# A helical minibinder against a polymer-forming cytoskeletal protein

The target, a polymer-forming cytoskeletal protein from Pseudomonadota: MSIDGYFDINIKTPLGEKFATLHLISAGNDLTGEFITTKATFPINGSIDGNQITFTTQISISMGEINAQISGEVTEEGFSGEAKVLFGKLPIQGTRKPQI

The starting binder, 94 residues long: NLLAEAESIIKVLERILRANGVDVEGIPPAEEKDPTHFSLEDALAFVIGRGLARRVESGEISIEGYSPKDIEFLIKLLKKMKSILRKLEKRANQ

Here is the predicted structure of the unmutated complex.
Amino acid sequence: MSIDGYFDINIKTPLGEKFATLHLISAGNDLTGEFITTKATFPINGSIDGNQITFTTQISISMGEINAQISGEVTEEGFSGEAKVLFGKLPIQGTRKPQI
Amino acid sequence: NLLAEAESIIKVLERILRANGVDVEGIPPAEEKDPTHFSLEDALAFVIGRGLARRVESGEISIEGYSPKDIEFLIKLLKKMKSILRKLEKRANQ
């Protein structure tokens, strides 16, 4: 099972579900890629341990940049994990997009 | 009750600004581009504001690098959130 690919992400927040796309690119134990929203694309950097991943991204919003640390498990079906943003945690679920 | 929680968070953040010598009177809500929808930015502001308010209420001193300007902006976004919530509640009661 490959870590690499595109995932349709659902983020549960107190103000409702928010959607994004996650693009994962592996190189050994190093993880790069993109966190893609409707407004912008943010690079990710992190690490891989088997099917477990941990990465960070800086999300630019009107008040500046917010650091998000995302961790979870990648499977053939998708991704399951959480985002840590300052003092909060937000559940994240994702479905792997078909590869061509 | 998201509206009541937003009001509580704003009061705590205003207290922080007053303690830093910032006049909180007249801080407007952020502009609404879509008055019926919450953005990811709105959700993040709420989560951050909630967490910061809880630390202050528990007696923690650290604001973790948020400036008075950042706190003022959180207040603007929370006031925008309140406006949207009130509009949604009004529509639900019609």

The site was largely hydrophobic. Binder helix 2 lay across it, from the target's T13, P14, L15 and K18 on one side to its I61, S62, M63, I66, F87 and L90 on the other, with helix 3 and two loops at the margins. Mutations were made in the binder, each time on the best design so far. All structures and binding effects here are computational predictions, not measurements.

## The binder loops and the rim of the site

Scoring E64->K suggested unchanged binding. The loop glutamate had only grazed the target's L86 and F87, and the lysine made no lasting contact, so charge seemed to matter little here. The starting design stayed.

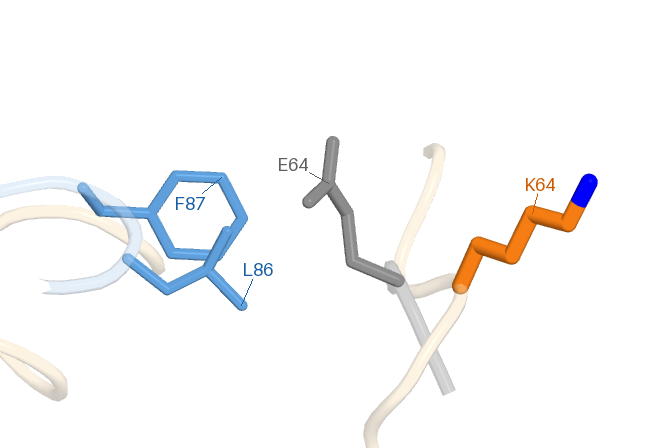
E64->K near the target's L86 and F87, with the old side chain gray, the new one orange and target residues blue. Here and below, any dashes link polar atoms that lie close in one sampled model; a bond that most other predictions lack is treated as absent in the text.

Modeling suggested that, upon S62->N + E64->S, the binder retained its affinity. Neither new side chain engaged the target, nor had the binder's original S62. This stretch of loop appeared peripheral, and the pair was not kept.

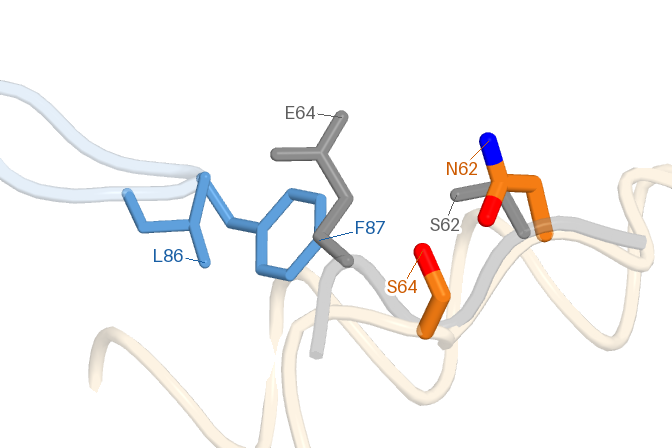
S62->N + E64->S, with the target's L86 and F87.

Applied to the starting design, S39->A was predicted to be binding-neutral and was set aside. The serine had brushed the target's K18, whereas the alanine rested against its K39. Binder L40 picked up the target's F35, while binder E41 lost both hydrogen bonds to the target's S62. Either these changes cancelled or none counted for much.

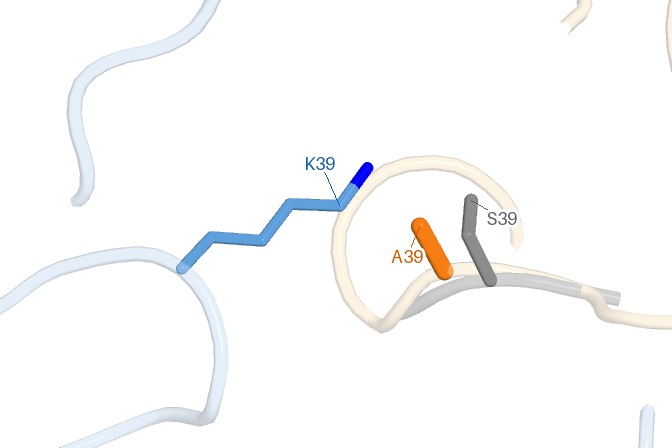
S39->A beside the target's K39.

With L2->F + L40->Q introduced, predicted affinity fell sharply, and the binder could no longer be placed reliably. L2 had skimmed the target's P14 and L15, and L40 had lain against its K18. A polar glutamine may suit the lysine's hydrocarbon stem poorly, or the phenylalanine may have crowded helix 1, but the two could not be separated. Both were dropped.

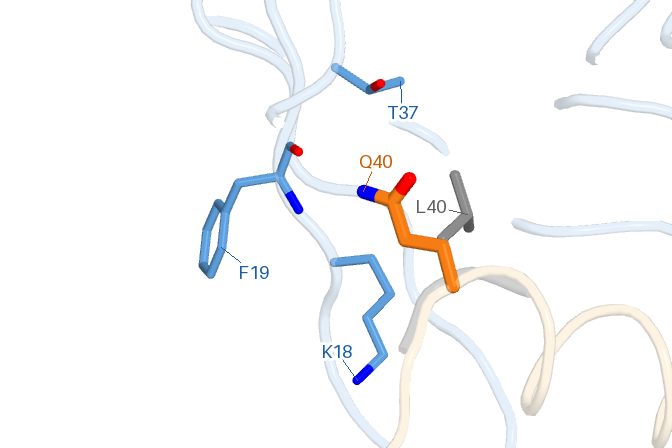
L40->Q laid onto the earlier design's pose, with the target's K18, F19 and T37.

## Helices 2 and 3 and the loop at F38

Scoring A45->V + L77->M suggested better binding, and this became the best design so far. Neither position held a steady target contact before or after, though binder D70 now met the target's M63. The pair may have adjusted how helices 2 and 3 sat together, but neither mutation could be credited alone.

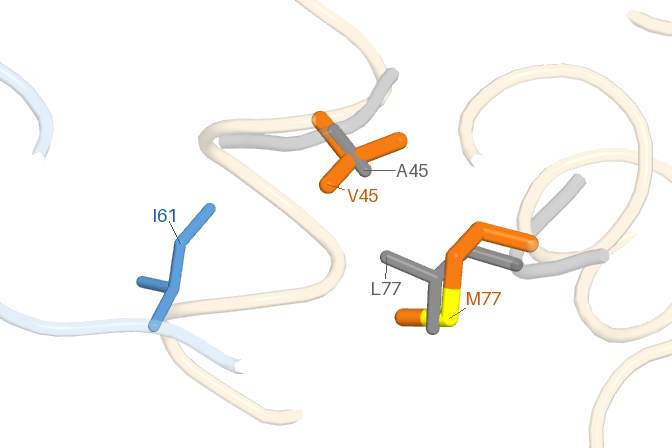
A45->V + L77->M, with the target's I61.

Modeling suggested that, upon F38->K, the binder lost affinity, so the phenylalanine stayed. F38 had covered the target's L15 and formed a backbone hydrogen bond to its K18. The lysine did neither, and the binder's D70 contact also went. Since lysine offers the same backbone groups, the ring probably helped hold the loop in position.

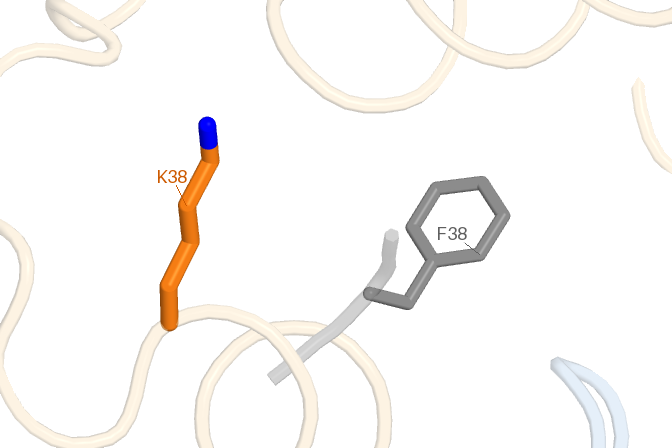
F38->K, with the old binder laid onto the new pose and no target residue close enough to draw.

Applied to the best design so far, F46->L + L52->Q was predicted to disfavor binding strongly and was rejected. L46 still reached the target's P14 and L15, but Q52 only grazed its F87, against which the leucine had packed. The binder shifted, and its A43 left the target's K18. Thinning the hydrophobic cover on both sides at once plausibly unseated the helix.

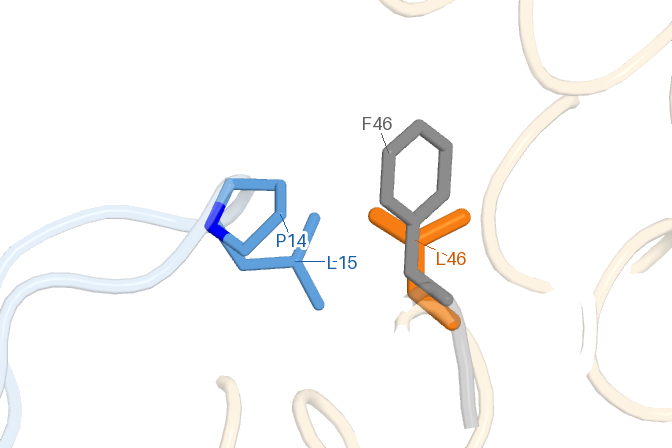
F46->L against the target's P14 and L15.

With L40->F + I48->F introduced, modeled affinity fell, and the pair was discarded. F40 kept the target's K18 and added its I11 and F35. F48 traded the target's I66 and F87 for M63 and L86, and binder Y66 lost that L86. Reaching more residues did not mean a better fit; one or both rings may have been too bulky.

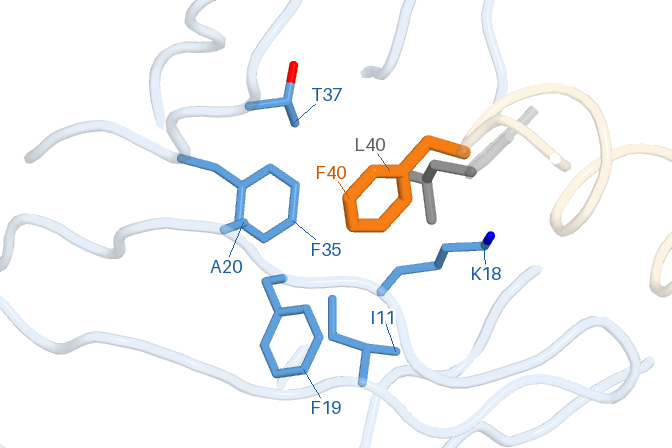
L40->F among the target's I11, K18, F19, A20, F35 and T37.

Scoring E41->Q suggested unchanged binding, and the glutamate was retained. It had packed on the target's I61 and hydrogen-bonded to both backbone and side chain of the target's S62. The glutamine lost those bonds but lay against the target's I59 and I61. As with S39->A, the bonds looked dispensable.

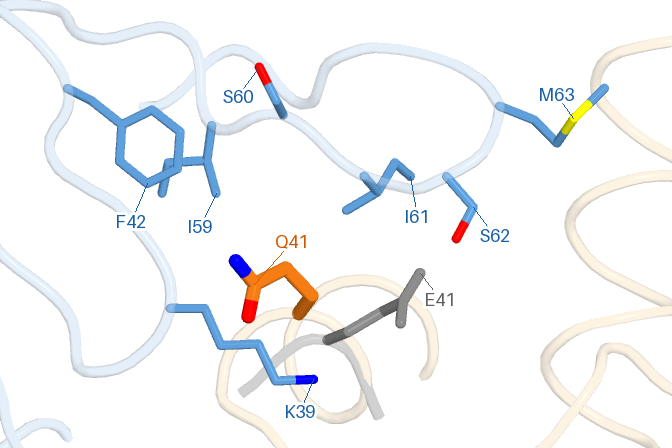
E41->Q, with the target's K39, F42 and I59 through M63.

## Helix 1 and the face of helix 2

Modeling suggested that, upon E7->K, the binder gained a great deal of affinity, and this variant became the best design so far. Neither side chain at this helix 1 position steadily touched the target. Elsewhere, binder V45 and K76 gained the target's M63 and I48 gained its V85, while binder A43, Y66 and D70 lost its L15, L86 and M63, respectively. These exchanges did not obviously explain so large an effect. The charge reversal may have acted through the binder's own fold or longer-range electrostatics.

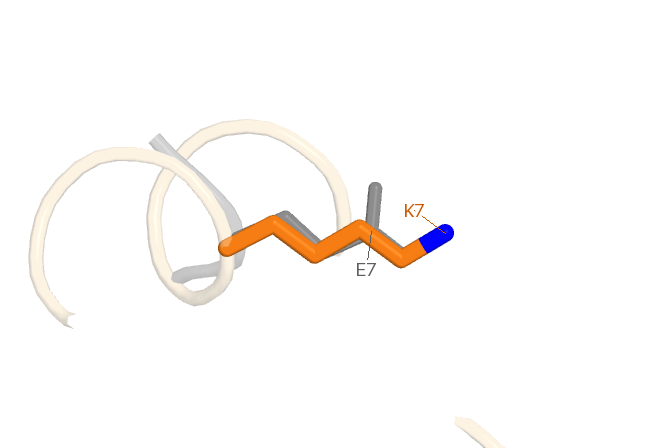
E7->K, with no target residue close enough to draw.

Applied to this new design, V45->A + G51->N was predicted to disfavor binding strongly and was not kept. A45 still met the target's M63, and N51 pressed on its F87, which the glycine had scarcely reached. Binder L44 lost the target's I66, and I48 moved from its V85 to L86. Either mutation might have disturbed the seating of helix 2.

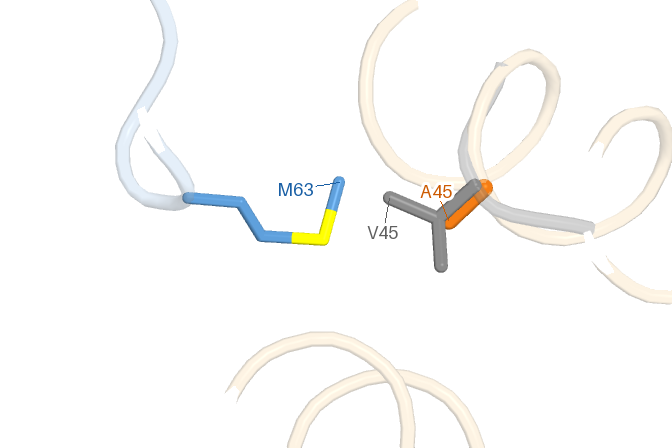
V45->A beside the target's M63.

With G51->K introduced alone, predicted affinity again fell steeply, and the glycine stayed. The lysine also packed on the target's F87, while binder L44 picked up its V85 and I48 its L86. Two different side chains at position 51 had now added contact in much poorer designs, suggesting that glycine left room the target's ring needed.

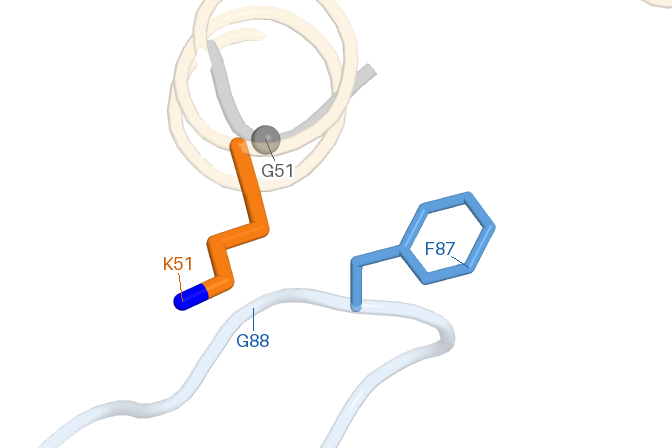
G51->K beside the target's F87 and G88.

Scoring A43->F + I48->V suggested far poorer binding, and both were dropped. The alanine had fitted against the target's T13 and K18; the phenylalanine also spread over L15, G16 and E17. V48 kept the target's V85 but lost its I66. Binder L40 came off the target's K18, and V47 and R50 off its P14. The ring may have propped the helix away, though the shorter valine could share responsibility.

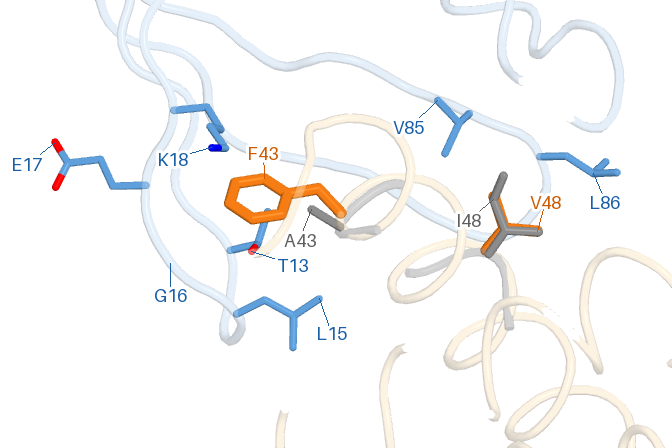
A43->F + I48->V, with the target's T13, L15 through K18, V85 and L86.

## Around the target's P14, L15 and M63

Modeling suggested that, upon I84->V, the binder retained its affinity. The shorter helix 3 side chain nearly lost the target's L15, but binder A43 moved from the target's K18 onto that leucine, perhaps compensating. The isoleucine was kept.

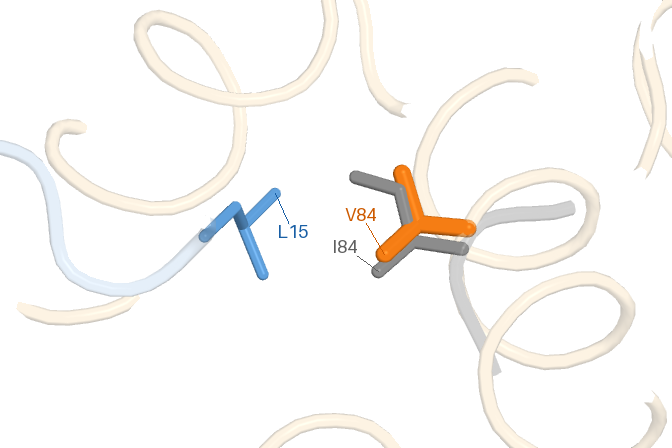
I84->V near the target's L15.

Applied to the best design so far, F73->Y was predicted to be binding-neutral and was not adopted. Both rings lay on the target's M63, a natural pairing of aromatic and methionine side chains, and the hydroxyl added no new contact.

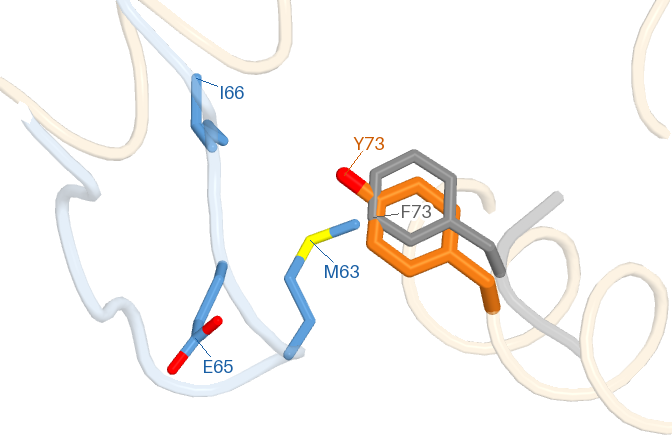
F73->Y, with the target's M63, E65 and I66.

With L2->I + V47->T introduced, modeled affinity held steady, and the pair was left out. I2 met the target's P14 as the leucine had. T47 kept the target's G88 and L90 but lost P14. Threonine shares valine's branched shape, which may explain why its polarity was tolerated.

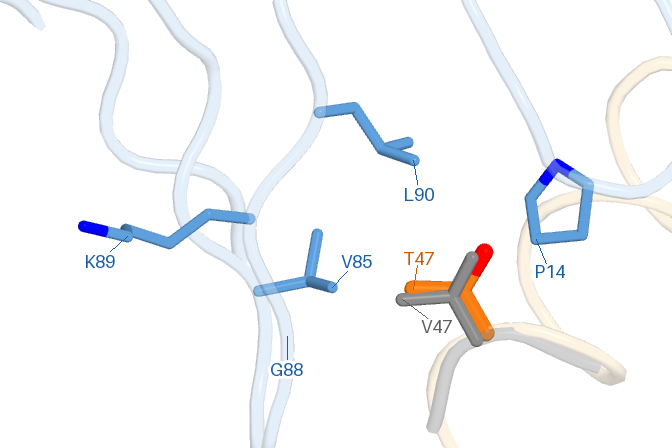
V47->T, with the target's P14, V85, G88, K89 and L90.

Scoring V45->A alone suggested unchanged binding, so the valine remained. The alanine still touched the target's M63. Binder L44 and I48 lost the target's I66 and V85, respectively, while F73 gained that I66 and K80 gained M63. This pointed to G51->N as the likely cause of the earlier pair's large loss.

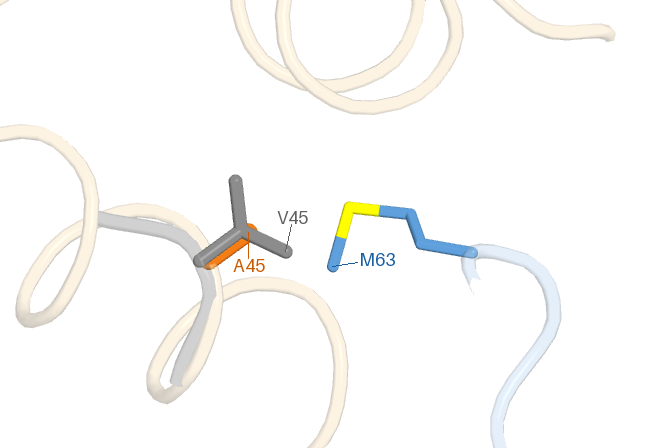
V45->A on its own, beside the target's M63.

## What this target wants

The best design overall carried E7->K + A45->V + L77->M. It was predicted to bind far better than the start, with a confidently modeled interface.

Its sequence: NLLAEAKSIIKVLERILRANGVDVEGIPPAEEKDPTHFSLEDALVFVIGRGLARRVESGEISIEGYSPKDIEFLIKMLKKMKSILRKLEKRANQ

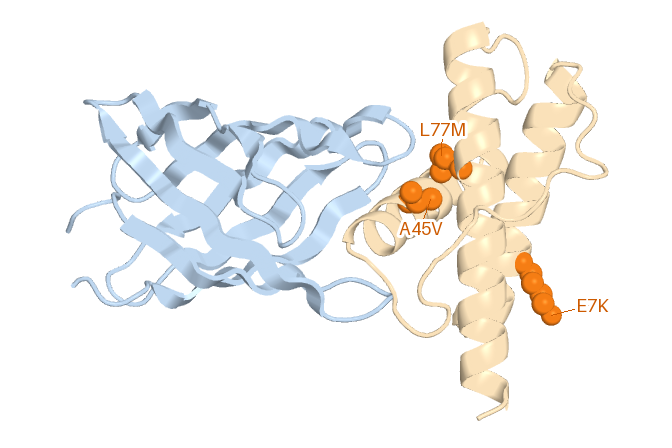
The final complex, target pale blue and binder pale orange, with side chains that differ from the start as orange spheres.

The predictions favor a closely fitted hydrophobic face on helix 2. Binder F46 and V47 covered the target's P14, with F46 also on L15. Binder L44 and I48 met the target's I66, and L52 and R55 met its F87, the arginine hydrogen-bonding to the backbone. At the flanks, binder F38 and L40 held the target's L15 and K18, while V45, F73, K76 and M77 gathered around its M63.

The clearest preferences, each isolated by a single mutation, were phenylalanine over lysine at 38, glycine over lysine at 51, and lysine over glutamate at 7, away from the interface. Paired mutations argued more tentatively for leucine at 40 and 52, alanine at 43, phenylalanine at 46 and isoleucine at 48. Conservative changes at 41, 45, 47, 73 and 84 were tolerated, as were polar swaps at binder positions 62 and 64.

The predictions argue against adding bulk where helix 2 already lies close, especially beside the target's F87, and against replacing the large hydrophobic anchors with polar side chains. Extra contacts alone were a poor guide to predicted affinity.